Biochemist: The target is an ABM domain-containing protein, with this sequence: MAVTVTLAFSIKPERAEEFKSLLRDLLPDTRAYEGCITVDVYQDQDNPSYIYLVEGWQSKAHQQRYQAWRDESGIAETVAPFLAGEPRFNYFDKLEI

The starting antibody Fv, numbered sequentially along each chain, is: VH: QVQLQQSGAELVKPGASVKLSCKASGYTFTNYSMNWVRQRPEQGLEWIGWIRPGKGETQYNEKFKGKATLTTDTSSSTAYMQLSRLTSEDSAVYFCARGMTTTLLDYWGQGTLVTVSA VL: DIVMTQSPATLSVTPGDRVSLSCRASQSIHFIVHWYQQKSHESPRLLIKYASLRSSGIPSRFSGSGSGSDFTLSINSVEPEDVGVYYCQNAHDGTATFGAGTKLELK

Folding the sequences together gives this model.
């Protein structure tokens, strides 16, 4: 069953432009990964250091395999210097309202 | 345990084509790009291009368009590079390298020497 | 097209020296710069990723710094096994451009 995944980043203000460059480098591989449907990236208009990802995956299992792959590759070490706080990660069902 | 095993040295005549191989093991082949890099004698590194196995997306250095063609066989976890219409300027060691991101090259093959000689 | 300029072309050192290798991009590439080491008769190996992060297994004497267009690889105490050529790589736009390399050699 397809799932929506959200990932919220609070970024050190002085590193926000660099973080967007990092995402530009990383996300092509995410979009190409088996089971990835979409990856959309948003920046908060009032707080440019808040970067929000909305991802569509064919299933939770697909995203979990992707996440395991990123964990093995050391992505957390690469991302950590940019963070002002813990990222928030959530799985959602899309409601047809 | 990630290994990239490249095919053996090639001695070819001008005008010929050659197809080099790079067999990957120790990781999921379709999860990473495969890059190719040329190193001519006593010279630096020149990026040729990358391919994403599975979907087959490619990107080439403009200098190598029409010279190099990248393909993969996902069933054998092997990447290939065909070099066409060889000249003495193509004599070099050719490396394959895995991209952790598209062009962040974290594991390299041992290189294949190609010698173009009349 | 982005040009990566490395200097010096050759650096002669004594073991224990602190050295810095320069890499300058012809325009800003933020921090999407990687460094590779190539020892004689070997394949290159990834040394520093994203300007400043050591790759797995790389000794702590290696460090990287810089952003924008100016980047530095530092070795805080050179060892004999560090002899080789060091390449910086622009990876900013999903392609790759290498500098010409800096050869590190012993006096």
């Amino acid at each position: 069953m397809a799932v929506t995944v959200t990932l919220a980043f609070s970024i050190k203000p002085e590193r926000a432009e660099e973080f967007k460059s990092l995402l530009r480098d990383l996300l092509p591989d995410t979009r190409a990964y088996e089971g990835c449907i979409t990856v959309d990236v948003y920046q908060d208009q009032d707080n440019p250091s808040y970067i929000y990802l909305v991802e569509g995956w064919q299933s939770k299992a697909h995203q979990q395999r992707y996440q395991a792959w990123r964990d093995e590759s050391g992505i957390a070490e690469t991302v950590a210097p940019f963070l002002a706080g813990e990222p928030r990660f959530n799985y959602f069902d899309k409601l047809e309202i | 345990q990630v290994q990239l095993q490249q095919s053996g040295a090639e001695l070819v005549k001008p005008g010929a084509s050659v197809k080099l191989s790079c067999k990957a093991s120790g990781y999921t082949f379709t999860n990473y790009s495969m890059n190719w890099v040329r190193q001519r004698p006593e010279q630096g590194l020149e990026w040729i291009g990358w391919i994403r196995p599975g979907k087959g997306e490619t990107q080439y250095n403009e200098k190598f368009k029409g010279k190099a063609t990248l393909t993969t066989d996902t069933s054998s976890s092997t990447a290939y590079m065909q070099l066409s219409r060889l000249t003495s300027e193509d004599s070099a060691v050719y490396f394959c390298a895995r991209g952790m991101t598209t062009t962040l090259l974290d594991y390299w093959g041992q290189g294949t020497l190609v010698t173009v000689s009349a | 097209d982005i040009v990566m300029t490395q200097s010096p072309a050759t650096l002669s050192v004594t073991p224990g020296d602190r050295v810095s290798l320069s890499c300058r991009a012809s325009q800003s590439i933020h921090f999407i710069v990687h460094w590779y080491q190539q020892k004689s008769h070997e394949s290159p190996r990834l040394l520093i990723k994203y300007a400043s992060l050591r790759s797995s297994g790389i000794p702590s004497r290696f460090s990287g710094s810089g952003s924008g267009s100016d980047f530095t690889l530092s070795i805080n105490s050179v060892e004999p096994e560090d002899v080789g050529v060091y390449y910086c790589q622009n990876a900013h736009d999903g392609t790759a451009t290498f500098g010409a390399g800096t050869k590190l050699e012993l006096k």

Structural biologist: All the structures and binding effects we discuss are predicted by computation, and none is measured.

Biochemist: What does I to Y at position L:32, in the light chain's CDR-L1, do?

Structural biologist: The candidate ranks far worse than the starting design, which remains our reference. L:I32 rests against target S21, whereas with tyrosine the antibody has no reliable placement. I infer that an aromatic ring is too bulky so close to this helix.

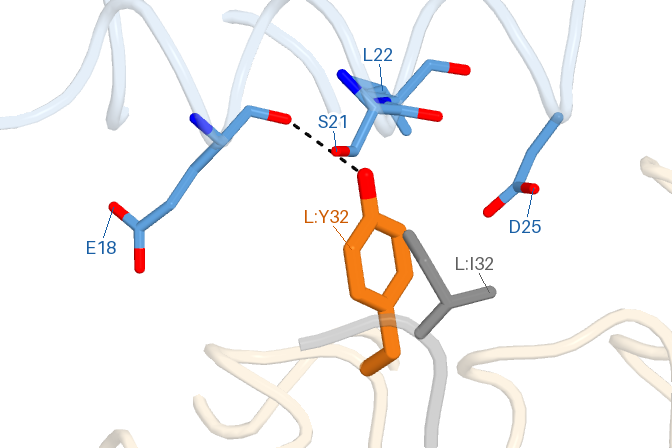
I to Y at position L:32, with the old side chain gray, the new one orange, and target E18, S21, L22 and D25 blue. Throughout, dashed lines are the polar contacts of just the one model drawn; the text goes by what most predictions agree on, which may be fewer bonds.

Biochemist: And T to F at position H:102, in the heavy chain's CDR-H3?

Structural biologist: That is expected to be a much weaker binder. H:T102 has a backbone hydrogen bond with target D29, and phenylalanine yields no convincing complex. A large nonpolar ring probably suits this acidic spot poorly.

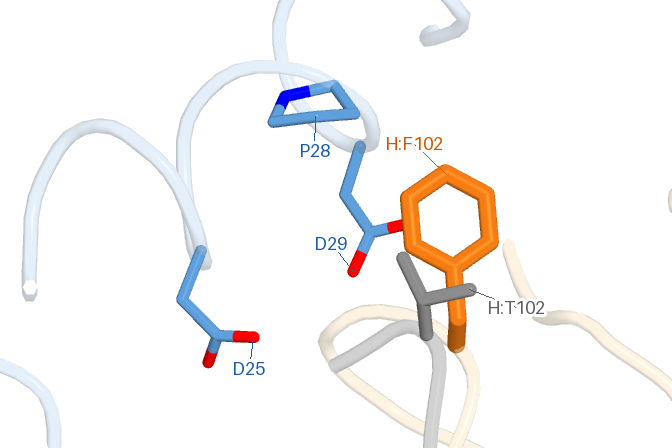
T to F at position H:102, beside target D25, P28 and D29.

Biochemist: Next door, what about T to R at position H:101?

Structural biologist: It underperforms badly in silico. H:T101 hydrogen-bonds to target D25. Arginine might seem a natural partner for aspartate, but the docking becomes uncertain, suggesting that a complementary charge cannot make up for so much extra length.

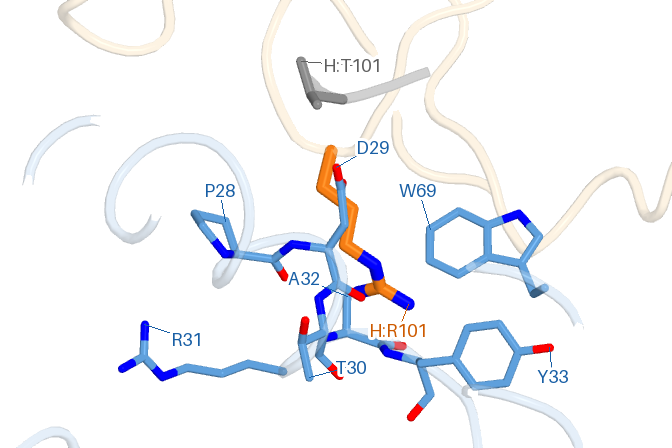
T to R at position H:101, overlaid on the reference pose, with target residues including D29, Y33 and W69.

Biochemist: How does T to F at position H:101 fare?

Structural biologist: This mutation is predicted to be very harmful too. Phenylalanine lacks the hydroxyl that threonine can offer target D25, and no dependable arrangement emerges. Lost polarity, added bulk or both could be responsible.

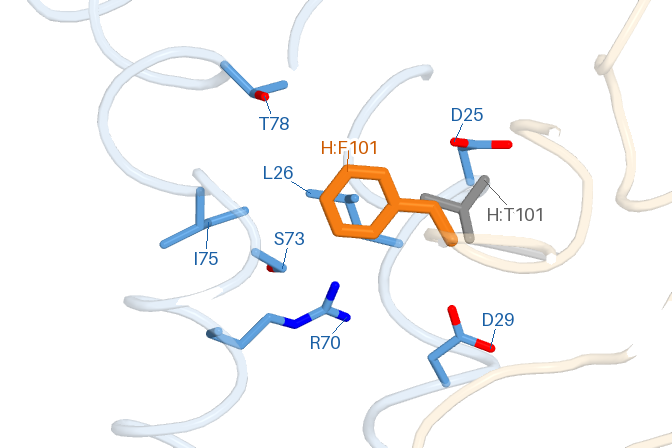
T to F at position H:101, among target residues including D25, L26, D29 and R70.

Biochemist: Back in CDR-L1, what comes of F to W at position L:31?

Structural biologist: The modelled interaction gets weaker. L:F31 nestles against target E18, L22 and F82, while tryptophan keeps only E18. Both hydrophobic partners are gone, so the smaller ring seems to match the shape of that patch better.

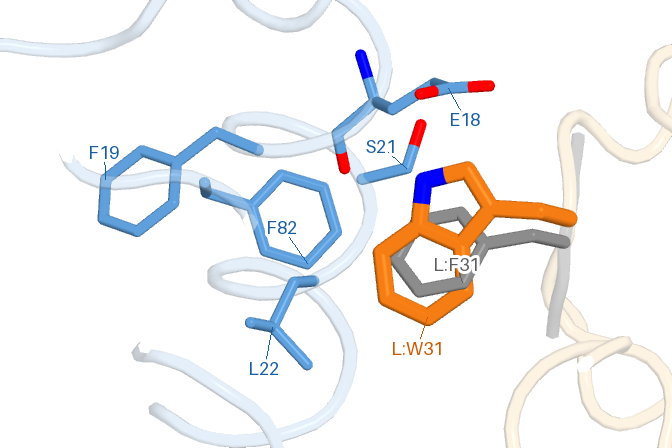
F to W at position L:31, with target E18, F19, S21, L22 and F82.

Biochemist: And L to I at position L:53, in CDR-L2?

Structural biologist: It is predicted to be harmless but offers no clear gain, so the reference keeps leucine. Both isomers touch target T78. Isoleucine also reaches target E77, while H:R52 loses contact with target P28. Either aliphatic shape appears adequate here.

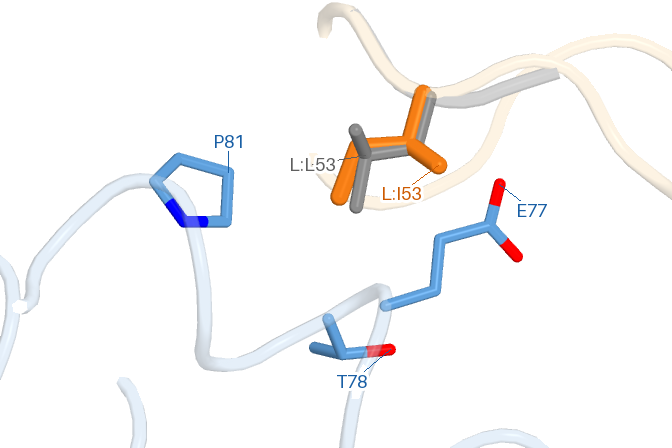
L to I at position L:53, near target E77, T78 and P81.

Biochemist: What happens with R to N at position H:52, in CDR-H2?

Structural biologist: The candidate ranks far worse. H:R52 forms a salt bridge with target D29 and lies against target P28 and A32. With asparagine, the prediction cannot settle on a complex, plausibly because a short, neutral amide supplies neither the reach nor the charge.

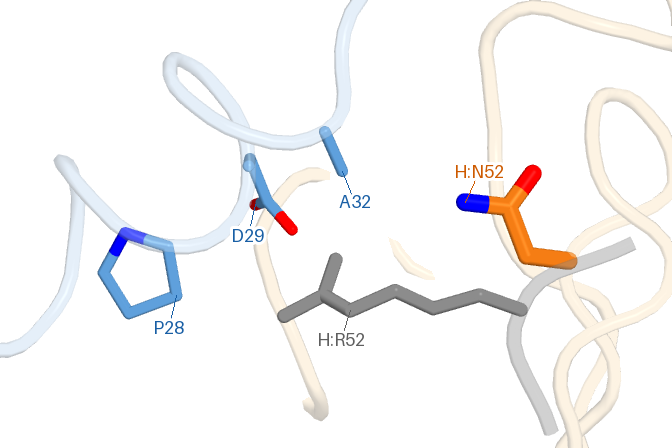
R to N at position H:52, alongside target P28, D29 and A32.

Biochemist: How about T to Q at position H:102?

Structural biologist: It outperforms the reference in silico and takes its place. Where threonine has a backbone hydrogen bond with target D29, glutamine bonds through its side chain and also leans on target P28. H:T101 gains a backbone hydrogen bond with D29, although H:R52 loses its P28 contact and L:H30 its hydrogen bond to target S21. A flexible, polar amide apparently fits where phenylalanine does not.

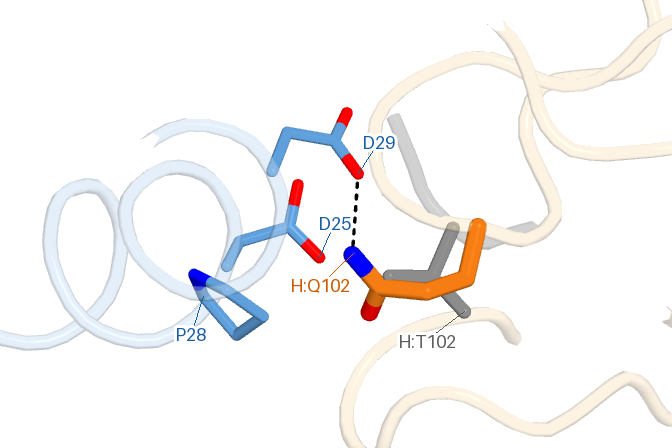
T to Q at position H:102, with target D25, P28 and D29.

Biochemist: With H:Q102 in place, what does T to Y at position H:101 give?

Structural biologist: An expected weaker binder. Tyrosine preserves the packing against target D25 and L26 and the backbone bond with D29. It adds packing against target D29 and R70 and a hydrogen bond to R70. However, the hydrogen bond to D25 disappears, and H:M100 leaves target W69. The R70 bond may be why tyrosine retains a defined complex when phenylalanine does not, but all three replacements suggest a preference for a small partner for D25.

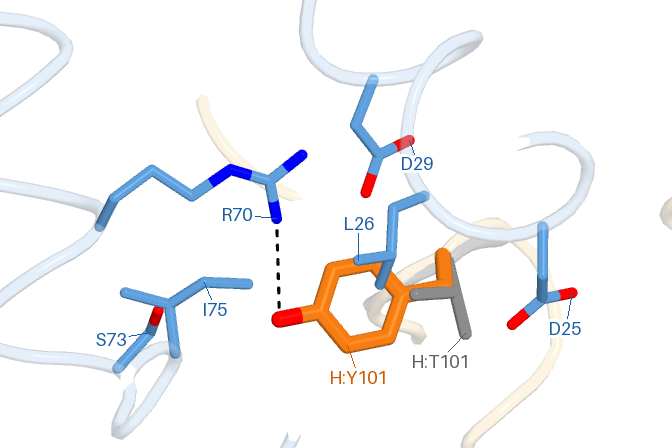
T to Y at position H:101, among target residues including D25, L26, D29 and R70.

Biochemist: What is the effect of R to G at position H:52?

Structural biologist: It is predicted to be severely harmful. Glycine removes the side chain that pairs with target D29 and touches target A32, and the antibody's placement becomes doubtful. As with asparagine, this points to the importance of the salt bridge, though extra loop flexibility could contribute.

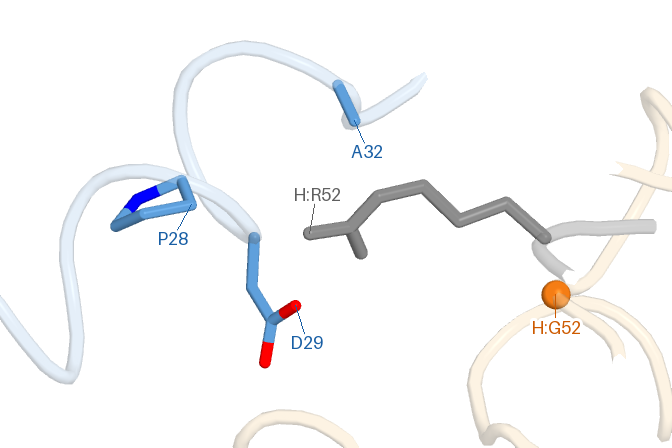
R to G at position H:52, beside target P28, D29 and A32.

Biochemist: In CDR-L2, how does Y to L at position L:50 compare?

Structural biologist: It ranks much worse. L:Y50 does two jobs, packing against target L22 and T78 while hydrogen-bonding to target D25. Leucine gives no trustworthy complex, so hydrophobicity alone seems insufficient.

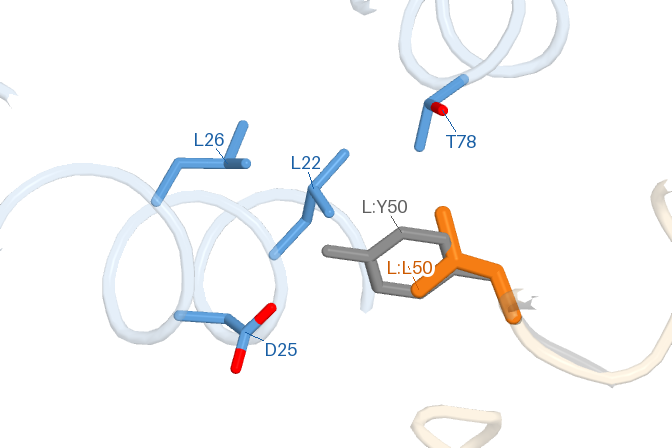
Y to L at position L:50, overlaid on the reference pose, with target L22, D25, L26 and T78.

Biochemist: And K to G at position H:55, in CDR-H2?

Structural biologist: The modelled interaction is essentially unchanged, and lysine stays. Its hydrogen bond to the backbone of target A32 goes, glycine makes no lasting contact, and H:M100 loses touch with target W69. That hydrogen bond seems to contribute little overall.

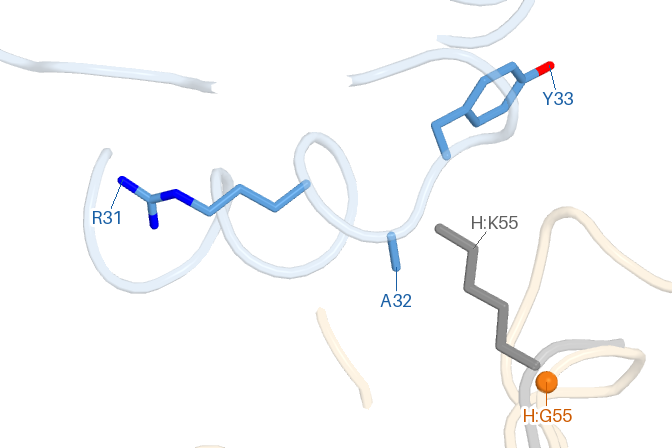
K to G at position H:55, near target R31, A32 and Y33.

Biochemist: What about Y to E at position L:50?

Structural biologist: This candidate is expected to be a far weaker binder. Tyrosine's contacts with target L22, D25 and T78 give way to an unresolved docking. Glutamate may repel D25, but since neutral leucine also fares badly, the likelier common cause is losing the ring and its hydroxyl.

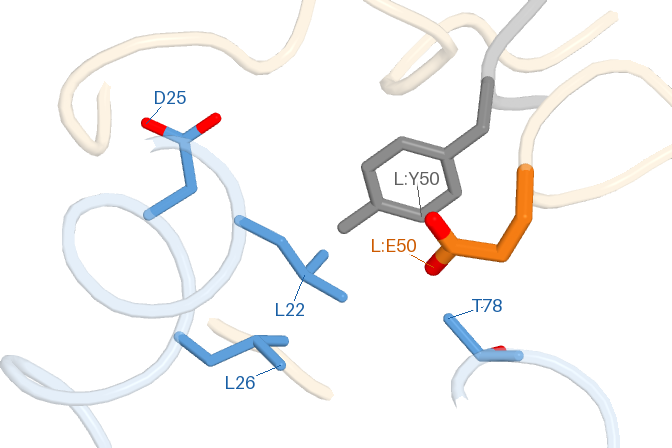
Y to E at position L:50, alongside target L22, D25, L26 and T78.

Biochemist: In CDR-H3, what follows from M to L at position H:100?

Structural biologist: The modelled interaction gets stronger, and this becomes the reference, retaining H:Q102. Leucine touches target W69 and S73 just as methionine does, while L:K49 gains a salt bridge with target E77. The less flexible side chain might steady the loop, but the local contacts do not explain the gain.

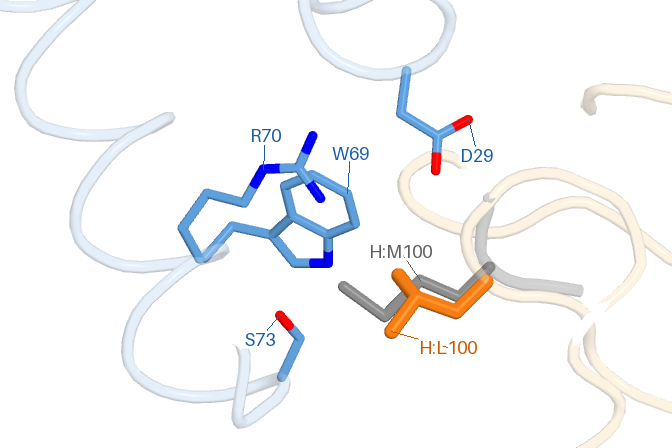
M to L at position H:100, with target D29, W69, R70 and S73.

Biochemist: And S to V at position H:33, in CDR-H1?

Structural biologist: The mutation is predicted to be helpful and is kept. Serine has no persistent target contact, and valine only grazes target D29. Nearby, H:Q102 gains a hydrogen bond to the backbone of target D25 and recovers contact with target P28, while H:K55 trades its bond to target A32 for packing. H:N31 loses its hydrogen bond to target Y33, and H:L100 its contact with target W69. The benefit may be indirect, with valine repositioning neighbouring loops.

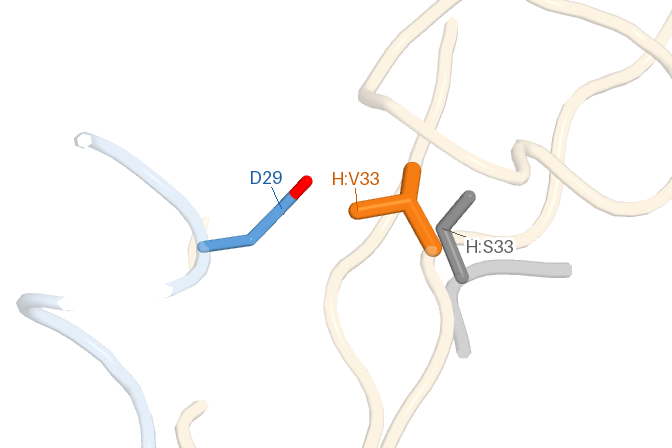
S to V at position H:33, beside target D29.

Biochemist: Which design is best overall?

Structural biologist: That candidate, combining H:V33, H:L100 and H:Q102 with the original light chain. It ranks far better than the start, and its interface is confidently predicted. Its sequence is: VH: QVQLQQSGAELVKPGASVKLSCKASGYTFTNYVMNWVRQRPEQGLEWIGWIRPGKGETQYNEKFKGKATLTTDTSSSTAYMQLSRLTSEDSAVYFCARGLTQTLLDYWGQGTLVTVSA VL: DIVMTQSPATLSVTPGDRVSLSCRASQSIHFIVHWYQQKSHESPRLLIKYASLRSSGIPSRFSGSGSGSDFTLSINSVEPEDVGVYYCQNAHDGTATFGAGTKLELK

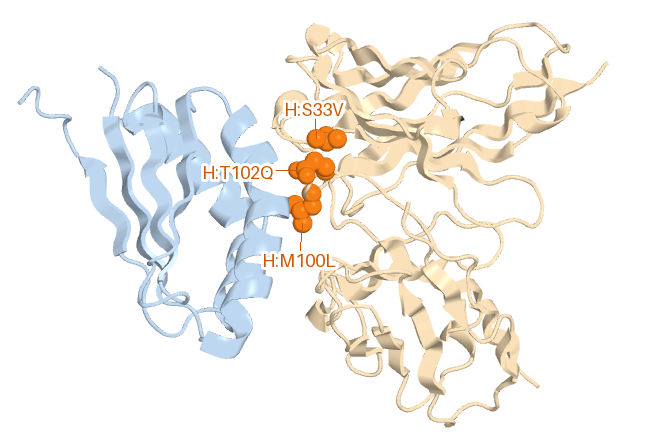
The whole final complex, with the target pale blue, the binder pale orange, and side chains that differ from the start as orange spheres.

Biochemist: So what does this target want from a binder?

Structural biologist: The predictions favor well-fitted polar partners for its helical aspartates, D25 and D29. Small, hydroxyl-bearing H:T101 and aromatic L:Y50 hydrogen-bond to D25, long, positive H:R52 pairs with D29, and the amide-bearing H:Q102 engages both.

Around that centre, they favor phenylalanine at L:31 against target L22 and F82, and isoleucine over tyrosine at L:32. Leucine at H:100 and valine at H:33 are preferred, perhaps for shaping the loops. H:N31 and H:Y32 cover target W69, though no mutation probes them, while L:53 tolerates isoleucine and H:55 glycine.

The predictions argue against larger rings at L:31 and L:32, bulky side chains at H:101, phenylalanine at H:102, and giving up either the arginine at H:52 or the tyrosine at L:50.